# Sequence variants of a minibinder against a BLUF domain-containing protein

The target was a BLUF domain-containing protein from Rhodobacterales.

Target sequence: MLQLTRLVYSSRHRDLQPETVDDILEKSRINNLRDGITGALIVSDRSFMQLLEGERDAVAKCLLRLLGDPRHDDIRILCAGDAEHRLFAEWSMHLIQTSGIKREILSRYEIDGSFAPEKMTQAAIEDLCKVLSKDDWEDIAA

Starting binder sequence: MTPDERKKAEFRRIFRRLARVMKKQNPGLDLPRFVRDLEEIFESPVKEIPSKFLIYFSAVRAQ

Predicted complex (target, then binder):
Amino acid sequence: MLQLTRLVYSSRHRDLQPETVDDILEKSRINNLRDGITGALIVSDRSFMQLLEGERDAVAKCLLRLLGDPRHDDIRILCAGDAEHRLFAEWSMHLIQTSGIKREILSRYEIDGSFAPEKMTQAAIEDLCKVLSKDDWEDIAA
Amino acid sequence: MTPDERKKAEFRRIFRRLARVMKKQNPGLDLPRFVRDLEEIFESPVKEIPSKFLIYFSAVRAQ
């Protein structure tokens, strides 16, 4: 069996425009489908958190491409390593906005009342990703 | 330039840029050792470089 790898990283955005998210999703979905990568993009008011899952070589090439892009000076790797199964297997890139997460769920991961993945422990990041991979996080009334 | 030579040149540029970023983000980093470790990875067959780098960098970032 080829080794499944999961990479989670964050980056900051200052003035998020809807078209910026759409562009990220479009490019990610195309590249990920081509490369056998699945994952999620978690968008907050200040940052992106992105999860990528796939064959080790494919994920590694994706990471090197991200690091080689001069526009991404603030990328932070939050988790990287072997995975036993895909969390987002049905998605080339699943969009999750933190405003759409149930308050009682999101508040478990906030630091000083704010979603700041760069400040979270690796264990908290891993737990959050598992929670978001299930169906019961979404705040349908919001 | 062959496709492999082109990819290897690209990886060299990425590794040099990464060393600068890591120095800024990790002031306690042993930068000479980090650079040496990247050079050892760079000496691998070009197809192996992405996977070897990911394994190495994941270990560095976990600390």
């Amino acid at each position: 069996m080829l080794q499944l790898t999961r990479l989670v990283y964050s980056s900051r955005h200052r003035d998020l425009q809807p078209e910026t998210v759409d562009d990220i999703l479009e490019k990610s979905r195309i590249n990920n489908l081509r490369d056998g990568i699945t994952g999620a993009l978690i968008v907050s008011d200040r940052s992106f958190m992105q999860l990528l899952e796939g064959e080790r070589d494919a994920v590694a090439k994706c990471l090197l491409r991200l690091l080689g892009d001069p526009r991404h000076d603030d990328i932070r790797i939050l988790c990287a390593g072997d995975a036993e199964h895909r969390l987002f297997a049905e998605w080339s890139m699943h969009l999750i906005q933190t405003s759409g997460i149930k308050r009682e769920i999101l508040s478990r991961y906030e630091i000083d009342g704010s979603f700041a993945p760069e400040k979270m422990t690796q264990a908290a990041i891993e737990d959050l990703c598992k929670v978001l991979s299930k169906d019961d996080w979404e705040d349908i009334a919001a | 330039m062959t496709p492999d030579e082109r990819k290897k040149a690209e990886f060299r540029r990425i590794f040099r840029r990464l060393a600068r970023v890591m120095k800024k983000q990790n002031p306690g980093l042993d930068l000479p050792r980090f650079v040496r470790d990247l050079e050892e990875i760079f000496e691998s067959p070009v197809k192996e470089i992405p996977s070897k780098f990911l394994i190495y960098f994941s270990a560095v970032r976990a600390q």

All structures and changes in binding described here were predicted by computation for each variant, not measured.

## Side chains along binder helices 1 and 3

The first variant carried I14Y, in helix 1 of the binder, and ranked worse than the starting sequence. A branched aliphatic side chain became a larger aromatic one with a polar tip. Neither binder could be placed reliably on the target, so no contact explained the difference, and the start remained the parent sequence.

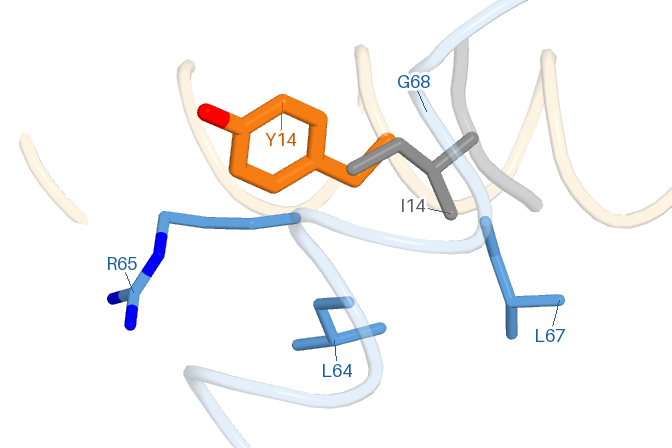
I14Y near target Leu64, Arg65, Leu67 and Gly68, with the old side chain in gray, the new one in orange and target residues in blue. Here and below, any dashes link polar atoms that lie close in one sampled model; some don't hold up in repeat predictions, and the text doesn't count them.

In helix 3, F53M had a negative predicted effect. Methionine kept the position hydrophobic while exchanging a rigid ring for a flexible chain. The binder's placement remained uncertain, leaving open how either side chain met the target.

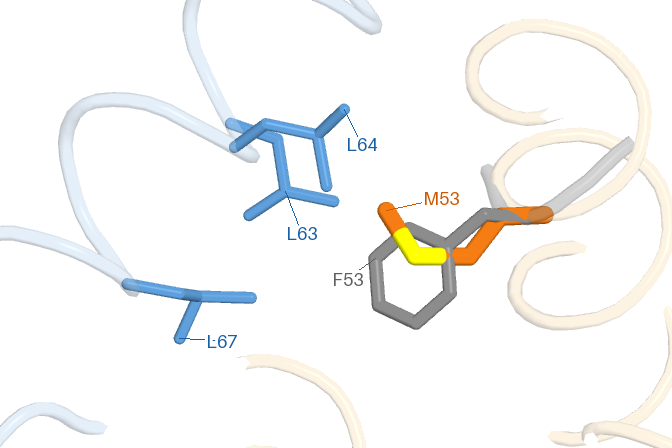
F53M with target Leu63, Leu64 and Leu67.

I55L, two residues further along, gave a poorer predicted binder. The edit only moved a side-chain branch one carbon away from the backbone, and there was no dependable model of the complex to show why that mattered.

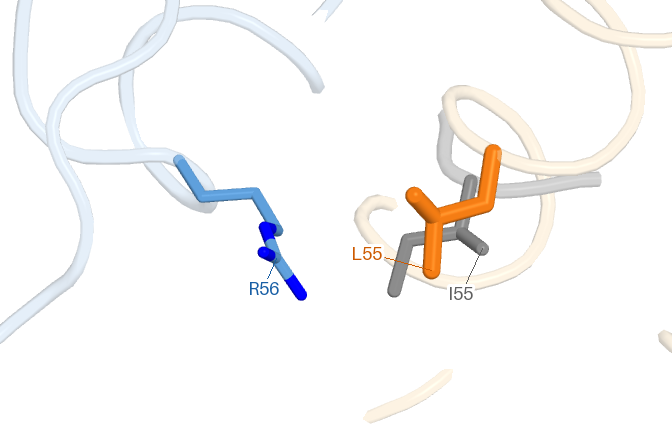
I55L beside target Arg56.

A variant combining L18M in helix 1 with K47L in helix 3 ranked worse. One edit made a hydrophobic side chain more flexible and the other removed a positive charge. Their effects could not be separated, and the binding geometry stayed unresolved.

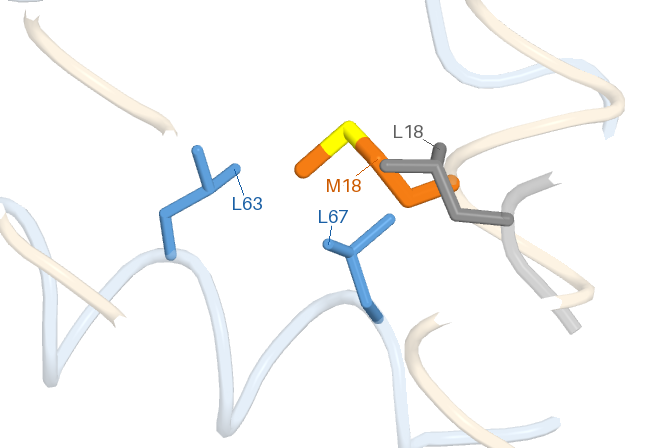
L18M with target Leu63 and Leu67.

When L18F was paired with P50I, the predicted effect was negative. Helix 1 gained aromatic bulk, while helix 3 lost a proline that constrained its backbone. Either could have been responsible, as no contacts could be assigned with confidence.

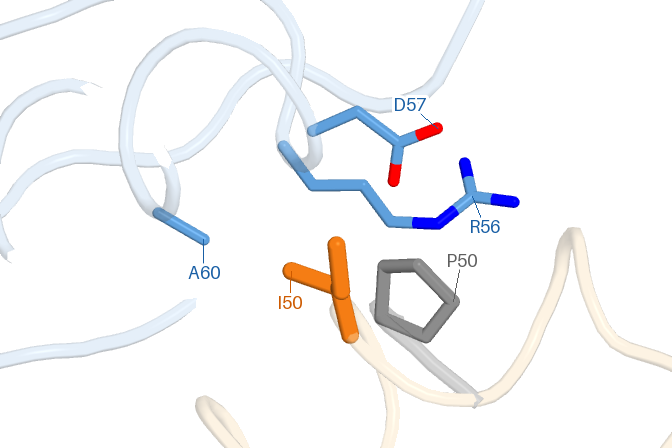
P50I near target Arg56, Asp57 and Ala60, with the old binder laid onto the new pose.

Together, I14T and S51E made a poorer predicted binder. Threonine reduced the hydrophobic surface of helix 1, and glutamate added a negative charge to helix 3. This more polar binder was as hard to place as its parent.

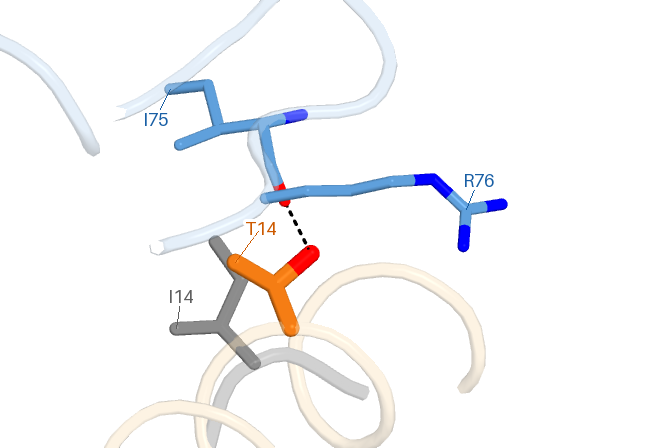
I14T near target Ile75 and Arg76, with the old binder superimposed on the new pose.

The variant with R17Y in helix 1 and F53W in helix 3 ranked worse. Large aromatic residues can bury much surface when a suitable hollow is available, but adding these did not produce a well-defined complex.

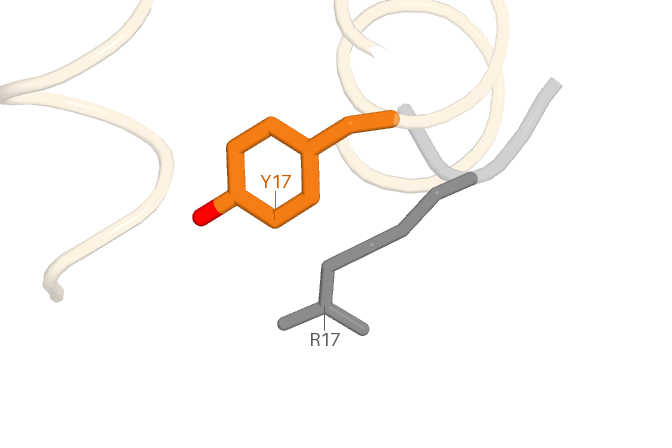
R17Y with the old binder laid onto the new pose and no target residue close enough to draw.

R17G, made alone, also had a negative predicted effect. Glycine removed a charged hydrogen-bond donor and tends to destabilize helices. Both were plausible costs, although the uncertain structures could confirm neither.

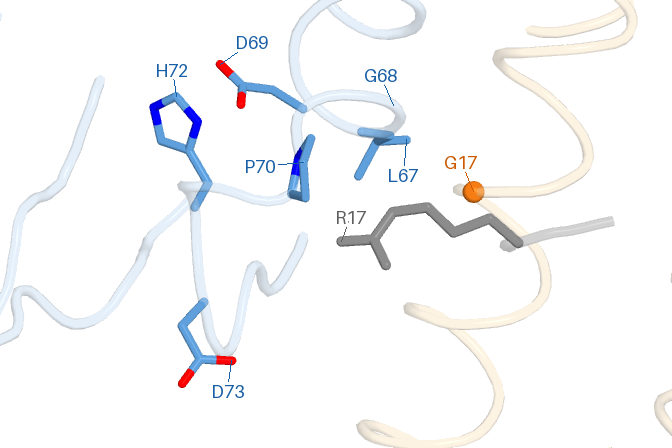
R17G with target Leu67, Gly68, Asp69, Pro70, His72 and Asp73.

Combining I14T with R17F yielded a poorer predicted binder. The edits shifted hydrophobic bulk about one turn along helix 1 without settling the binder's orientation. Each variant so far that replaced Ile14 or Arg17 had ranked below the start.

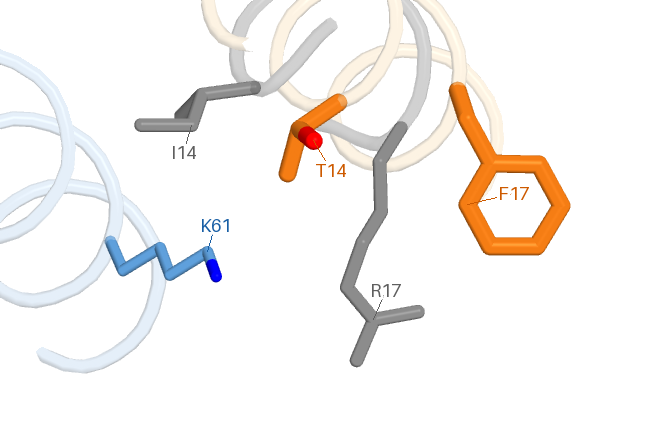
R17F and I14T with target Lys61, the old binder overlaid on the new pose.

F11Y, earlier in helix 1, ranked better and became the parent sequence. The binder now adopted a well-defined position, with its Tyr11 resting against target Leu64. Tyrosine retained a ring suited to a leucine surface, and its hydroxyl may have been better tolerated at a partly exposed edge. No hydrogen bond to the target appeared that would account for the gain.

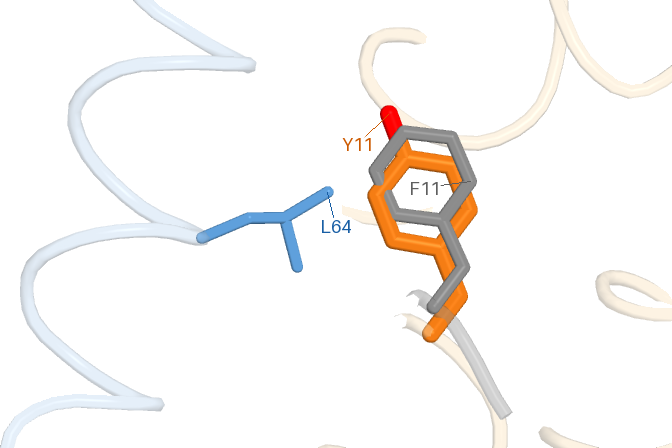
F11Y beside target Leu64.

## Helix 3 and the target's helix and strands

On the new parent, M22R in helix 1 with S58A in helix 3 had a negative predicted effect. Binder Met22 had made no consistent target contact, and Ser58 had only grazed target Ile77 and Ala80, yet the variant could no longer be placed reliably. A charge at position 22 might have disturbed the binder's own packing, but neither edit was tested alone.

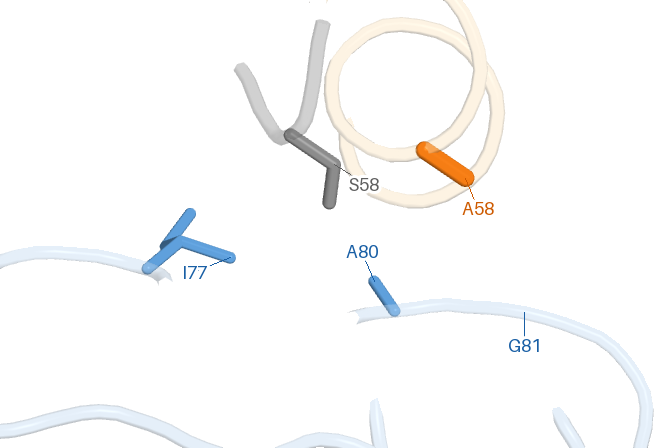
S58A with target Ile77, Ala80 and Gly81.

S51F and R61Q, both in helix 3, left the ranking about the same. Binder Ser51 had lain against target Arg56 and hydrogen-bonded to Asp57, whereas Phe51 kept only the Arg56 contact. Binder Arg61 had touched target Arg76 and Ile77, bringing like charges close together. Gln61 still met Arg76, without that repulsion, and bonded to the Ile77 backbone. A loss at one site may have offset a gain at the other, and neither edit was retained.

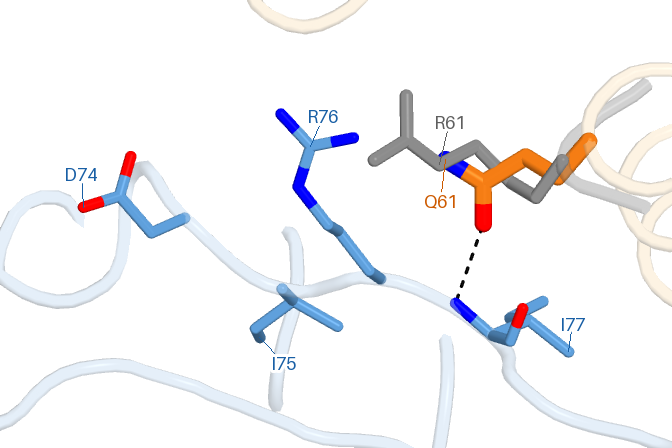
R61Q with target Asp74, Ile75, Arg76 and Ile77.

The predicted effect of F57V, in helix 3, was neutral. Binder Phe57 had reached both Leu67 in the target helix and Ile77 in a target strand, while the smaller valine reached only Ile77. Elsewhere, binder Leu54 gained contact with target Val59, binder Ser58 settled against Ala80, and binder Arg61 bonded to the Ile77 backbone. These additions may have compensated for the missing ring. The parent sequence was unchanged.

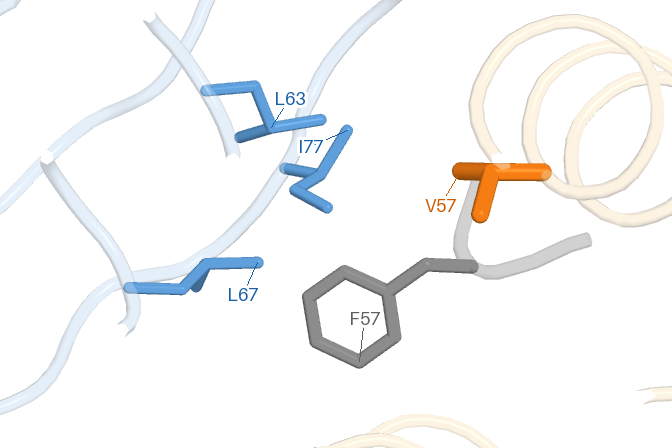
F57V with target Leu63, Leu67 and Ile77.

F53M and F57V together produced a far better predicted binder, and both were carried forward. Binder Phe53 had covered target Leu63, Leu64 and Leu67, whereas Met53 lay against Ala60, Leu63 and Leu64. Val57 again touched only Ile77. With both rings withdrawn from target Leu67, binder Leu18 packed against it, and binder Arg17 gained hydrogen bonds to the backbone of target Asp69 and His72.

Removing the rings may therefore have let helix 1 seat more closely. Since F57V alone had been neutral on the same parent, the gain required F53M. Yet F53M had ranked worse in the starting sequence, which lacked both Tyr11 and Val57, so its value depended on the residues around it.

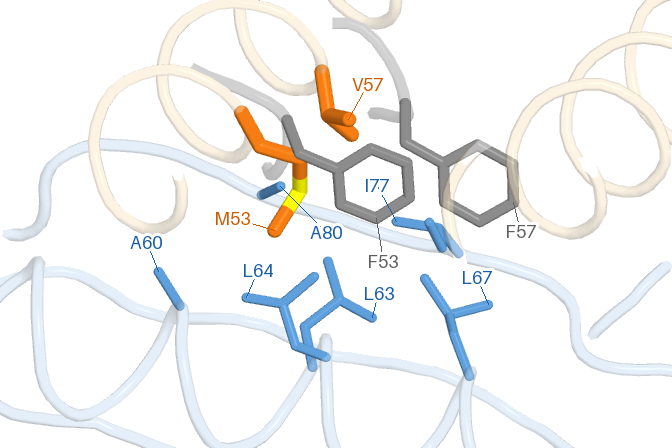
F53M and F57V with target Ala60, Leu63, Leu64, Leu67, Ile77 and Ala80.

## Helix 2 and the far end of helix 3

The variant carrying F42L, in helix 2, ranked far better and became the parent sequence. Neither Phe42 nor Leu42 made lasting contact with the target. Binder Phe15 nevertheless came to rest on target Leu64, while binder Val57 lost its contact with Ile77. The effect was presumably indirect: a smaller residue may have let the binder's helices repack and present helix 1 more favorably. The contacts alone did not explain the size of the gain.

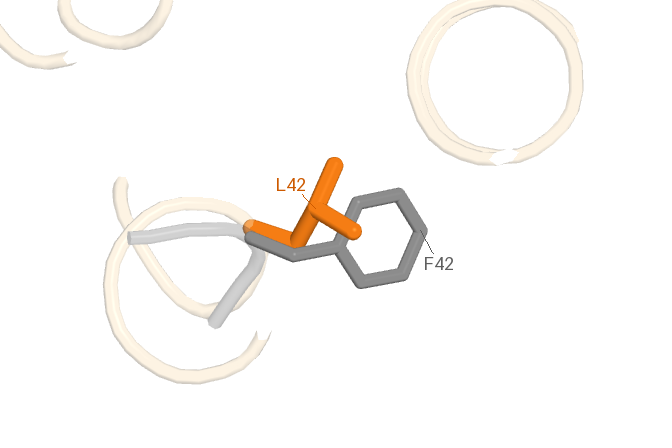
F42L, with no target residue near enough to be drawn.

R61I, near the end of helix 3, made little difference to predicted binding and was not kept. In this parent, binder Arg61 lay along target Ile77 and Leu78, hydrogen-bonding to their backbones and to Gln122. Ile61 retained only the packing against Ile77. Binder Val57 regained contact with that residue, while binder Arg17 lost its packing on Leu67. Either the hydrogen bonds contributed little, as is common where water competes for them, or nonpolar contact made up for them.

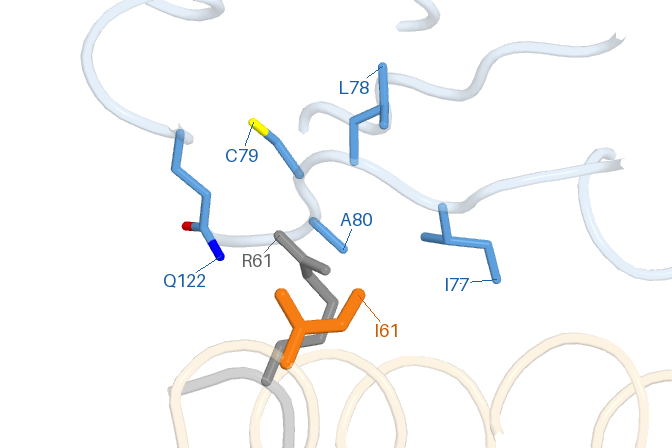
R61I with target Ile77, Leu78, Cys79, Ala80 and Gln122.

With V35I in helix 2 and S58A in helix 3, the ranking was essentially unchanged, and the parent was retained. Binder position 35 had no stable target contact with either side chain. Binder Ser58 had hydrogen-bonded to the backbone of target Ala80, and Ala58 packed against that residue instead. The hydroxyl thus seemed dispensable here, unless V35I masked its loss.

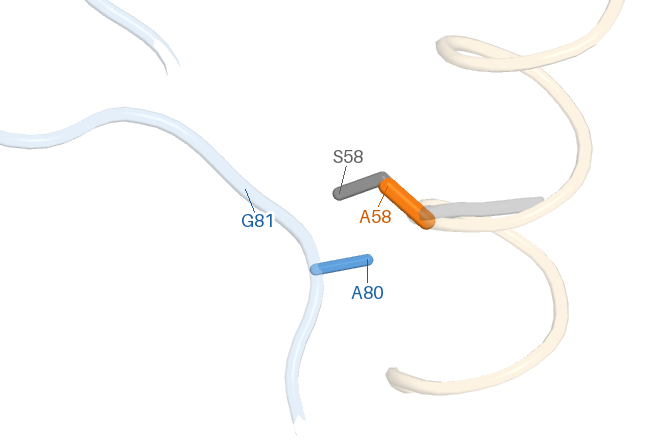
S58A beside target Ala80 and Gly81.

## Helix 1 along the target loop and strand

Q25H, in helix 1, gave a poorer predicted binder. Binder Gln25 had lain against target Arg76 and Ile77 and hydrogen-bonded to the Ile77 backbone, whereas His25 kept only the Arg76 contact. Binder Arg17 also lost its packing on target Leu67, as did binder Arg61 on Ile77 and Leu78. Histidine can form hydrogen bonds, but its rigid ring probably could not reproduce the geometry of the flexible amide.

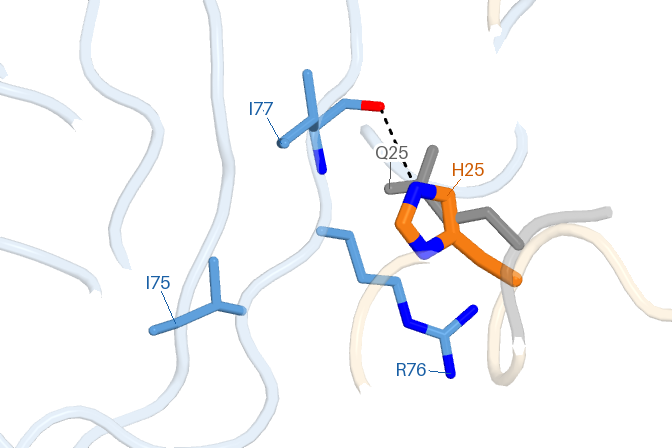
Q25H with target Ile75, Arg76 and Ile77.

For R17W in helix 1 combined with I55D in helix 3, the predicted effect was strongly negative. Binder Arg17 had packed against target Leu67 and hydrogen-bonded to the backbones of Leu67, Asp69 and His72, while Trp17 merely lay against Ile75. At binder position 55, aspartate replaced packing on target Arg56 with a salt bridge to it. Binder Ile14, Val21 and Ser51 also lost their packing on target Leu64, Ile75 and Arg56, respectively.

Arginine is well suited to the backbone carbonyls exposed where a helix turns into a loop, and tryptophan cannot supply the same array of donors. Loss of that anchor was a likely cause, although I55D may have contributed despite its salt bridge.

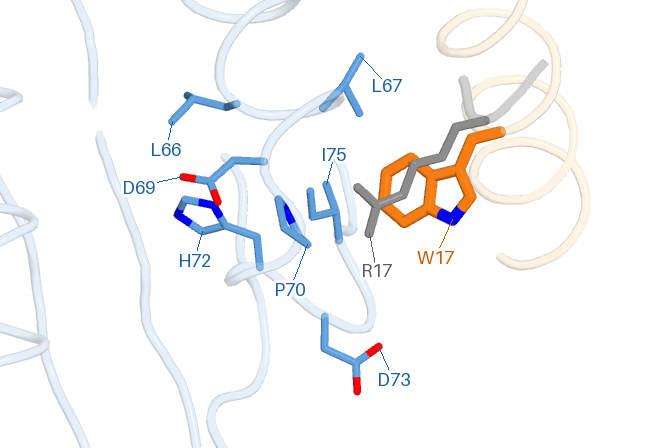
R17W with target Leu66, Leu67, Asp69, Pro70, His72, Asp73 and Ile75.

## The interface as a whole

The best design carried F11Y, F42L, F53M and F57V. It ranked far better than the start, and its interface was predicted with confidence.

Final binder sequence: MTPDERKKAEYRRIFRRLARVMKKQNPGLDLPRFVRDLEEILESPVKEIPSKMLIYVSAVRAQ

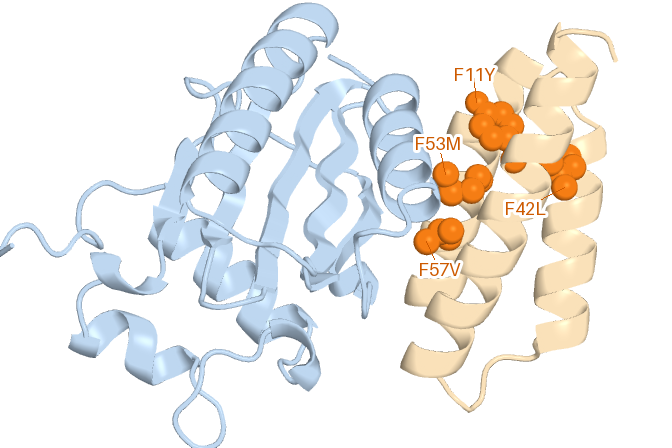
The final complex, with the target in pale blue, the binder in pale orange and side chains that differ from the start as orange spheres.

The predictions favored a binder that covered the hydrophobic face of the target helix, around Ala60, Leu63, Leu64 and Leu67, with both helix 1 and helix 3. Helix 1 supplied aromatic residues at positions 11 and 15 and aliphatic ones at 14 and 18, while helix 3 supplied Pro50, Met53 and Leu54. Fit appeared to matter more than bulk: flexible Met53 with small Val57 was preferred to a pair of phenylalanines, and leucine was preferred to phenylalanine away from the interface at position 42.

Around this patch, the predictions favored long polar side chains able to reach the target backbone, particularly binder Arg17 at the loop and Gln25 at the strand. Between them, binder Val21 covered target Ile75, and binder Lys24 formed a salt bridge with Asp74, though neither was varied. Binder positions 51, 58 and 61 seemed more tolerant, as variants that gave up hydrogen bonds there ranked about the same. The changes to avoid, on these predictions, were replacing Arg17 or Gln25, putting a more polar residue at position 14, and crowding target Leu67 with rings at both 53 and 57.